The target was a bacterial restriction endonuclease subunit S, possibly a single domain of it.

Target sequence: MSKEFSSFLIGGKDGLFDIFTGGDVIIRSTKNGKIPLVSHQHEDNGIAKYIQPLNDRTLYCHKSTIALADRGVFLATCQNEDFHIGTRVKALCFKTGVKSKRVRLYFVAAINKLQISFTEYSSNATDKLPNLKITLPVTTDGSIDYEYMEEVILEIEKELKLELEKHLKLIC

Starting nanobody, numbered sequentially along the chain: QVQLVESGGGLVQAGGSLRLSCAASGFTSSPIYMAWYRQAPGKEREWVAAINLAGGTTKYADSVKGRFTISRDNAKNTVYLQMNSLKPEDTAVYYCYVEAPGKYWGQGTQVTVSA

Modelled complex:
Amino acid sequence: MSKEFSSFLIGGKDGLFDIFTGGDVIIRSTKNGKIPLVSHQHEDNGIAKYIQPLNDRTLYCHKSTIALADRGVFLATCQNEDFHIGTRVKALCFKTGVKSKRVRLYFVAAINKLQISFTEYSSNATDKLPNLKITLPVTTDGSIDYEYMEEVILEIEKELKLELEKHLKLIC
Amino acid sequence: QVQLVESGGGLVQAGGSLRLSCAASGFTSSPIYMAWYRQAPGKEREWVAAINLAGGTTKYADSVKGRFTISRDNAKNTVYLQMNSLKPEDTAVYYCYVEAPGKYWGQGTQVTVSA
């Protein structure tokens, strides 16, 4: 029996997330520290710098929040630590609260499948984001199937571990 | 419609106390970040204190640490600023700031501390 999937809105009243926009942060003016500052880059899981806490900025809980750079790029990331965001980044806070890392990774992958030509449409991406939909696995009653998401990510993790072990044998 | 209603300002003698309130309404979910700012005549607005929903973490400007306490009532979406041991230097208009999809400012409430 094949797995059922449904479309879900990212934002708005019926959406999966509350969406928060970052404020201006001049990276050169920040002090080095332990807090990831997520920006709109592909490298380093989107982290431009590790900084001291910005008291006048929201610190997002990584266990309930996905970072989405949506101006200049369209890139969701799963953060490993509580974080600040820059102007070209959105915080997608799960309305239903904390999710496991595997569930958050599944959502990151699902959101990143929406990578269409948003890199040139910075203002349009912001306006369109709440009405975008992602396809997620569901149970027979139509609820999001988080256990299935965890199983999918676990299988991916196992395959990546096997490939890494093959690579290490080749270079050792 | 989002509304921020500030109250509790007034005139107080140095060493006295005031409690500011900011009632936030019209949000579909709890605010994620709530803060107080202040602006004295002829000066730039400065951050005073904040509470971050994500961890219940409170932070204070050095000038007010140990004298001011920020708190919130989640059921009412209300943030408070308990101001003790007030000094003339605390005289300012105090502004409530809320982030909850969108960024919102209150109209301000005057606090005057006489010598």

All structures and binding effects here were model predictions, so experiments might show something different.

## Pro101 to Thr

Pro101, in the binder's CDR3, packed against the target's Asp18 and Phe20. Introducing Thr gave a decline in predicted binding. The mutant had no reliable pose, perhaps because proline's ring had both stiffened the loop and supplied a nonpolar face for Phe20.

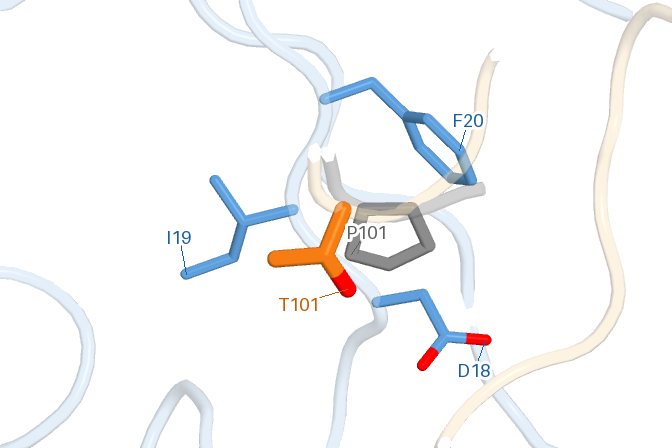
Pro101 to Thr overlaid on the starting pose near Asp18 and Phe20, with the old side chain gray, the new one orange and target residues blue. Throughout, dashed lines are the polar contacts of just the one model drawn; only those that persist from model to model count as bonds in the text.

## Ile32 to Val

Ile32, in CDR1, rested on the target's Phe20 and Thr58. With Val, the predicted interface was far worse than that of the current lead, still the starting design. No dependable pose emerged. Val is only one carbon smaller, which suggested a closely fitted hydrophobic contact.

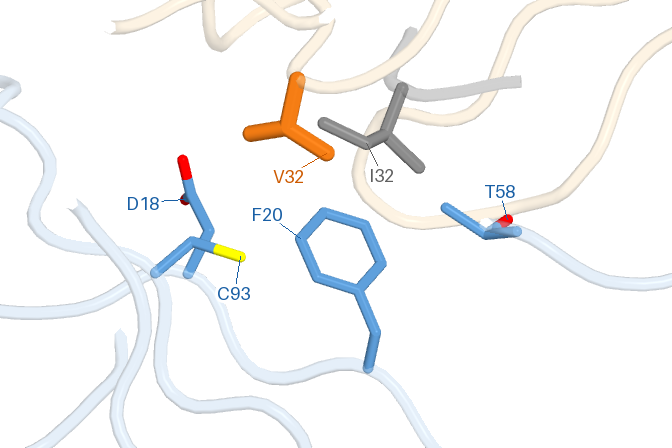
Ile32 to Val beside the target's Phe20 and Thr58.

## Ser29 to Asp

Ser29, also in CDR1, hydrogen-bonded to the target's Asp18. The predicted call on Asp was much worse, and the binder's placement became uncertain. Swapping a small hydroxyl for a carboxylate probably cost that hydrogen bond.

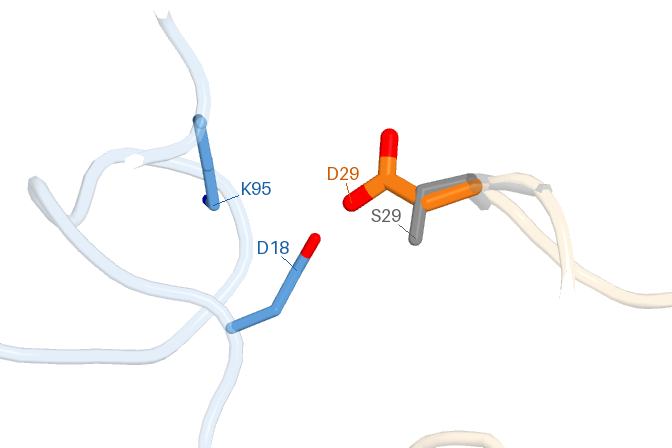
Ser29 to Asp overlaid on the starting pose near the target's Asp18 and Lys95.

## Ser29 to Lys

Here Lys replaced the same serine facing the target's Asp18. The complex was predicted to form far less readily, with no convincing pose. A salt bridge was conceivable, but with both charges faring badly, serine's small size may have mattered more than charge.

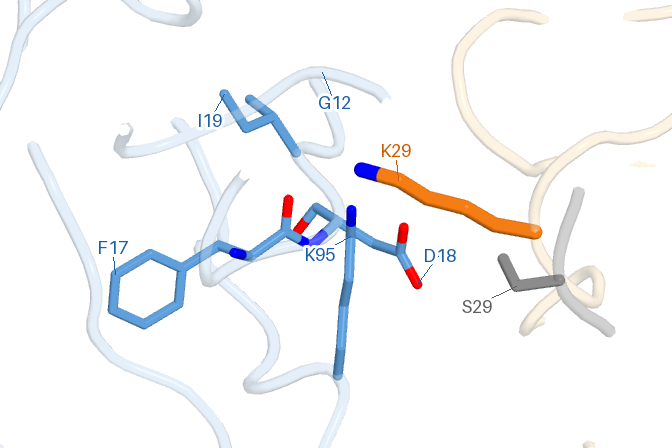
Ser29 to Lys overlaid on the starting pose near the target's Phe17, Asp18 and Lys95.

## Pro101 to Glu

Glu took the place of the proline lying against the target's Asp18 and Phe20. The modelled interface was less stable, and its geometry was unresolved. Like Thr, Glu is polar and lacks the ring, so the same loss of rigidity and packing could have applied.

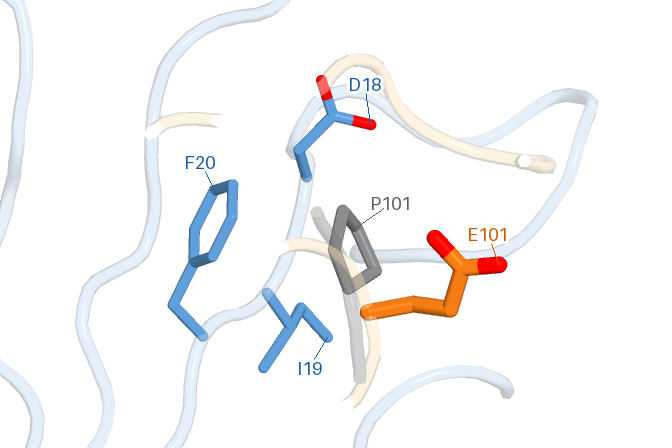
Pro101 to Glu overlaid on the starting pose near the target's Asp18 and Phe20.

## Ser29 to Thr

Thr kept the hydroxyl that Ser29 offered the target's Asp18 and added a methyl group. I'd call it a heavy loser for predicted binding. No trustworthy pose was found, hinting that even a little extra bulk was unwelcome.

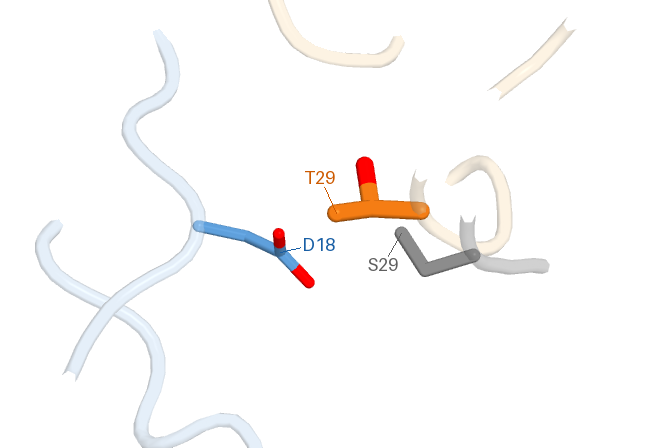
Ser29 to Thr overlaid on the starting pose near the target's Asp18.

## Lys59 to Leu

The binder's Lys59, in CDR2, packed against the target's Asn55. Introducing Leu gave a large improvement in predicted binding, and this mutant became the current lead.

The pose shifted, and the new leucine settled against the target's Pro53 and Leu59. The binder's Tyr33 also reached that target leucine, its Asn52 packed on the target's Cys61, and its framework Tyr37 hydrogen-bonded to the backbone of the target's Asn55. In exchange, Tyr33 lost its own bond to that backbone, Ser29 lost its bond to Asp18, and Ile32 left Thr58. Leucine probably suited the nonpolar patch better than a charged lysine, though the repositioning may have contributed too.

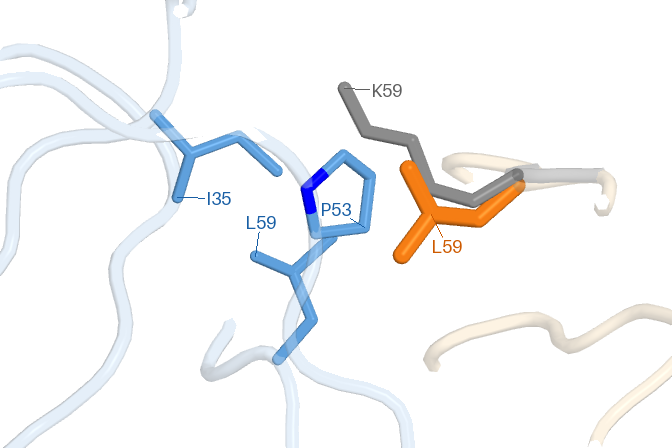
Lys59 to Leu near the target's Ile35, Pro53 and Leu59, with the old binder overlaid on the new pose.

## Ile32 to Leu

In the current lead, the binder's Ile32 touched the target's Phe20 and Tyr60. With Leu, the computed interface was far worse, and the binder could not be placed reliably. Leu has the same volume but branches farther from the backbone, so shape appeared to matter.

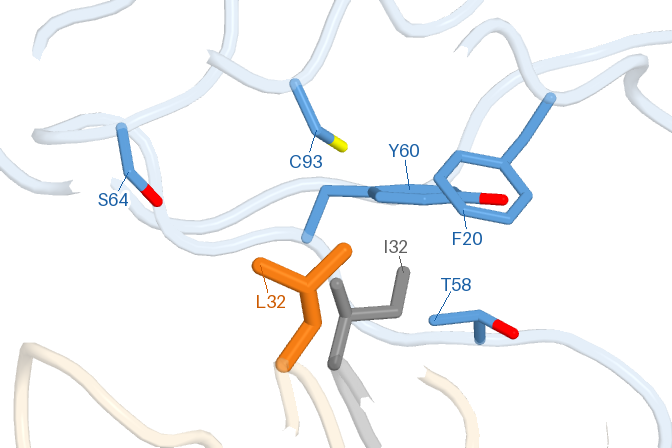
Ile32 to Leu among the target's Phe20, Thr58 and Tyr60.

## Ile32 to Pro

Next, Pro replaced the isoleucine against the target's Phe20 and Tyr60. The predicted call was much worse. Proline kept Phe20 but traded Tyr60 for Cys93. The binder's Ser29 regained its hydrogen bond to Asp18 and its Glu99 packed on Thr58, while its Ala54 left Cys61. The compact ring may have filled the site poorly, a cost the added contacts apparently did not cover.

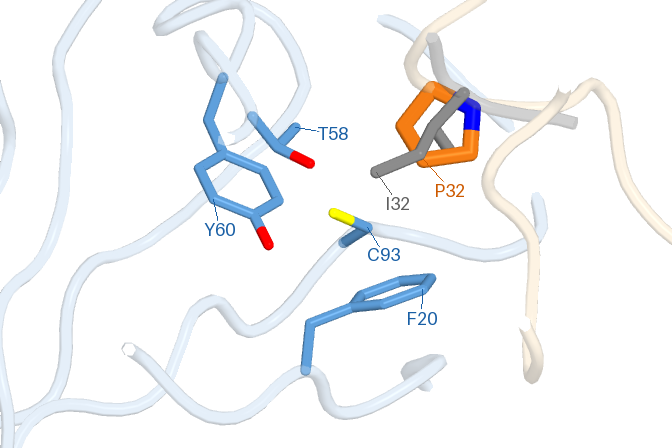
Ile32 to Pro among the target's Phe20, Tyr60 and Cys93.

## Tyr33 to Trp

Tyr33, in CDR1, lay against the target's Thr58 and Leu59. With Trp, the complex was expected to form far less readily. No clear pose remained, possibly because the larger ring system could not fit where tyrosine had.

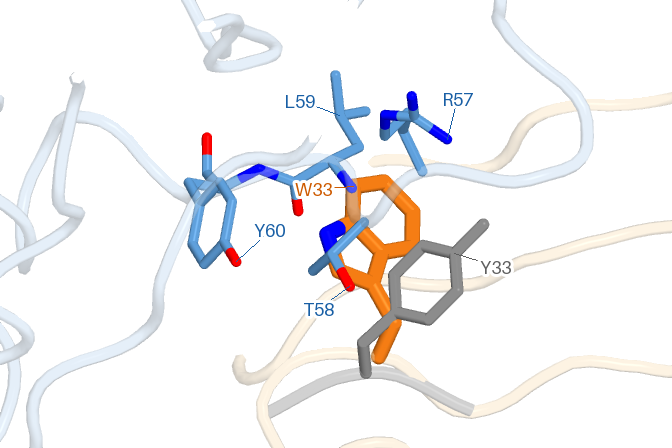
Tyr33 to Trp overlaid on the lead's pose near the target's Arg57, Thr58 and Leu59.

## Tyr33 to Leu

Leu put a smaller, aliphatic side chain where Tyr33 met the target's Thr58 and Leu59. The modelled interface was much less stable. The binder adopted a different pose, with Leu33 against the target's Leu164. Hydrophobicity alone seemed insufficient to preserve the original arrangement.

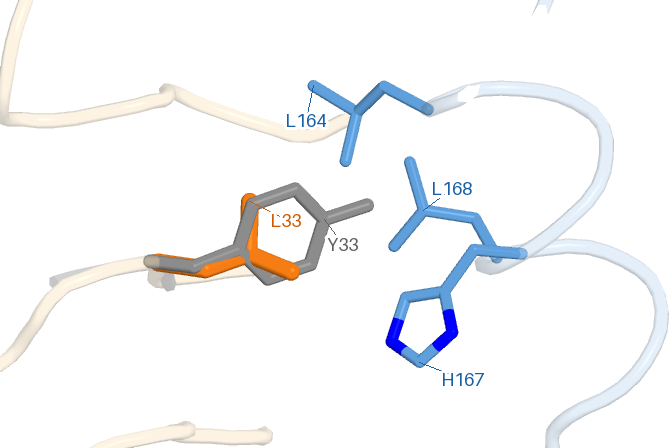
Tyr33 to Leu near the target's Leu164, His167 and Leu168, with the old binder overlaid on the new pose.

## Ile32 to Phe

Phe brought an aromatic ring to Ile32's spot beside the target's Phe20 and Tyr60. I'd call it a big loser for predicted binding, and it gave no credible pose. With smaller, equal-sized and larger replacements all doing badly, the site seemed to need isoleucine's particular shape.

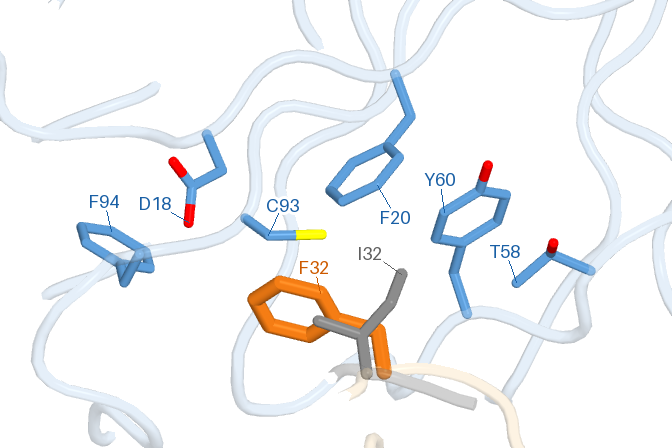
Ile32 to Phe overlaid on the lead's pose near the target's Phe20, Tyr60 and Cys93.

## Tyr33 to Asp

Asp replaced the tyrosine ring on the target's Thr58 and Leu59 with a short acidic group. What followed was a decline in predicted binding. The binder again took a different pose, where Asp33 only grazed the target's Leu164. Losing tyrosine's fit was the likely cause, although the contacts did not explain why Asp cost less than Leu or Trp.

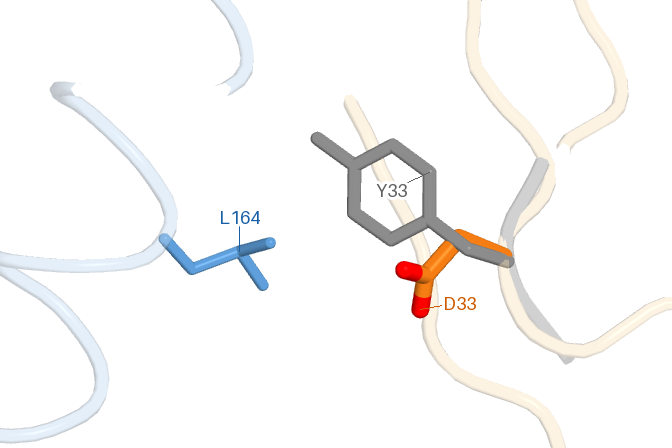
Tyr33 to Asp near the target's Leu164, with the old binder overlaid on the new pose.

## Ala54 to Pro

Ala54, in CDR2, touched the target's Cys61. With Pro, the predicted interface was better, and this mutant became the current lead, retaining Lys59 to Leu. Proline kept Cys61 and also reached the target's Ser64 and Val98, while the binder's Tyr33 lost contact with the target's Leu59. The ring probably covered more surface than alanine's methyl and may also have steadied the loop.

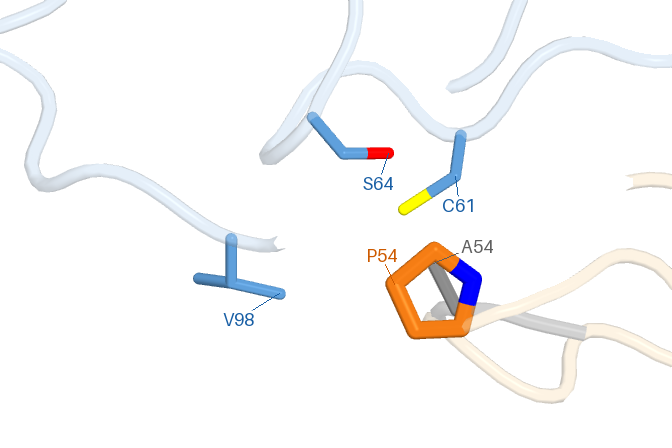
Ala54 to Pro beside the target's Cys61, Ser64 and Val98.

## Glu99 to Tyr

Glu99, in CDR3, packed on the target's Phe20 and hydrogen-bonded to its Thr58. The predicted call on Tyr was much worse, with no well-defined pose. Glutamate's carbon chain and carboxylate had served two roles that a bulky ring probably could not combine.

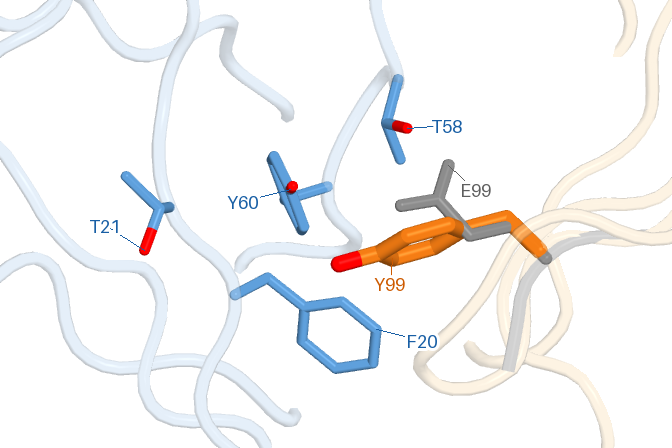
Glu99 to Tyr overlaid on the lead's pose near the target's Phe20, Thr58 and Tyr60.

## Thr57 to Lys

The binder's Thr57, in CDR2, packed on the target's Leu59 and hydrogen-bonded to its Asp82. With Lys, the complex was predicted to form far less readily, and its pose was uncertain. Despite the nearby acid, a long, flexible lysine presumably could not reproduce threonine's short-range packing and bonding.

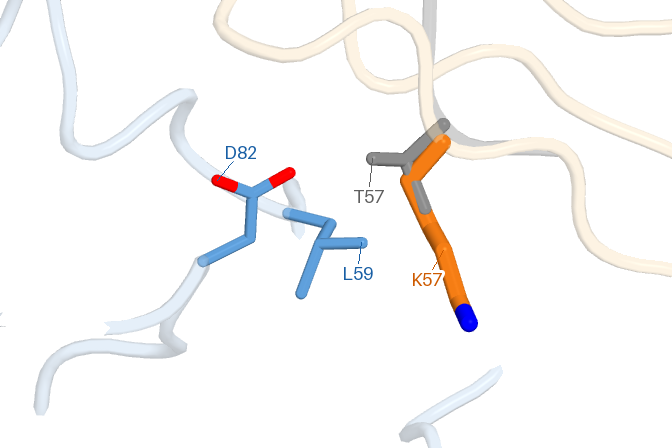
Thr57 to Lys overlaid on the lead's pose near the target's Leu59 and Asp82.

## Ser29 to Asn

In the current lead, the binder's Ser29 only brushed the target's Asp18. With Asn, the modelled interface was less stable. Yet Asn both hydrogen-bonded to Asp18 and packed against it, so the contacts did not explain the decline.

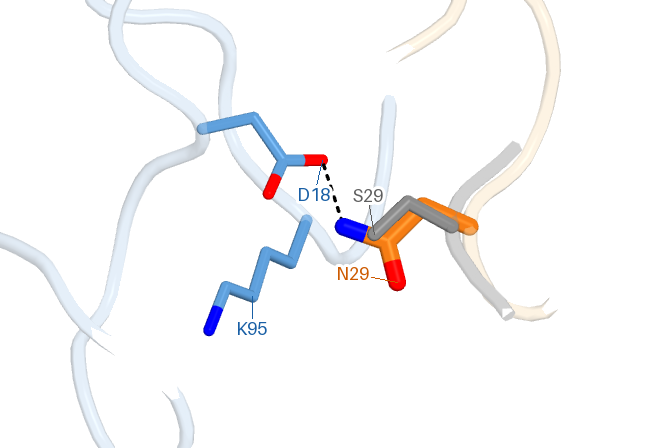
Ser29 to Asn near the target's Asp18 and Lys95.

## What the predictions favored

The best design carried Lys59 to Leu and Ala54 to Pro. It was predicted to bind far better than the start, with a confidently modelled interface.

Final sequence: QVQLVESGGGLVQAGGSLRLSCAASGFTSSPIYMAWYRQAPGKEREWVAAINLPGGTTLYADSVKGRFTISRDNAKNTVYLQMNSLKPEDTAVYYCYVEAPGKYWGQGTQVTVSA

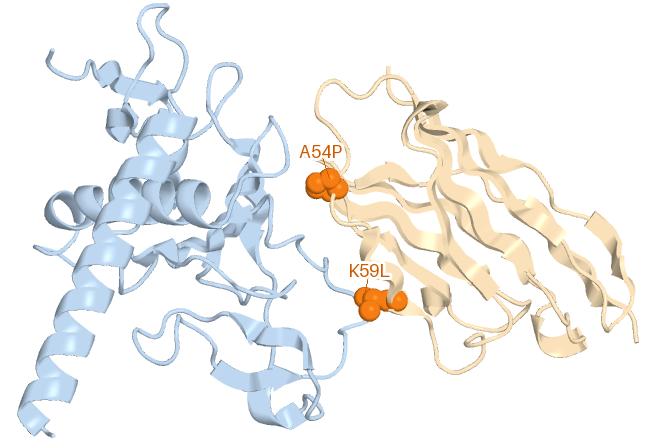
The final complex, with the target pale blue, the binder pale orange and the side chains that differ from the start as orange spheres.

The predictions favored nonpolar side chains at two CDR2 positions: leucine at 59, against the target's Pro53 and Leu59, and proline at 54, against its Cys61, Ser64 and Val98. Nearby, the binder's short, polar Thr57 and Asn52 hydrogen-bonded to the target's Asp82, and Asn52 also bonded to the backbone of the target's Leu59. Framework Trp47 packed on the target's Asn55, though neither Trp47 nor Asn52 was varied.

The target's Phe20 anchored the other part of the interface, met by the binder's branched Ile32, rigid Pro101 and Glu99. Glu99 also hydrogen-bonded to the target's Thr58, where the binder's Tyr33 supplied an aromatic ring.

The predictions argued against reshaping Ile32 or Tyr33, even conservatively, and against polar replacements for Pro101 or a bulky ring at 99. They also disfavored enlarging Ser29, and placing lysine at 29 or 57 just because a target aspartate lay close by.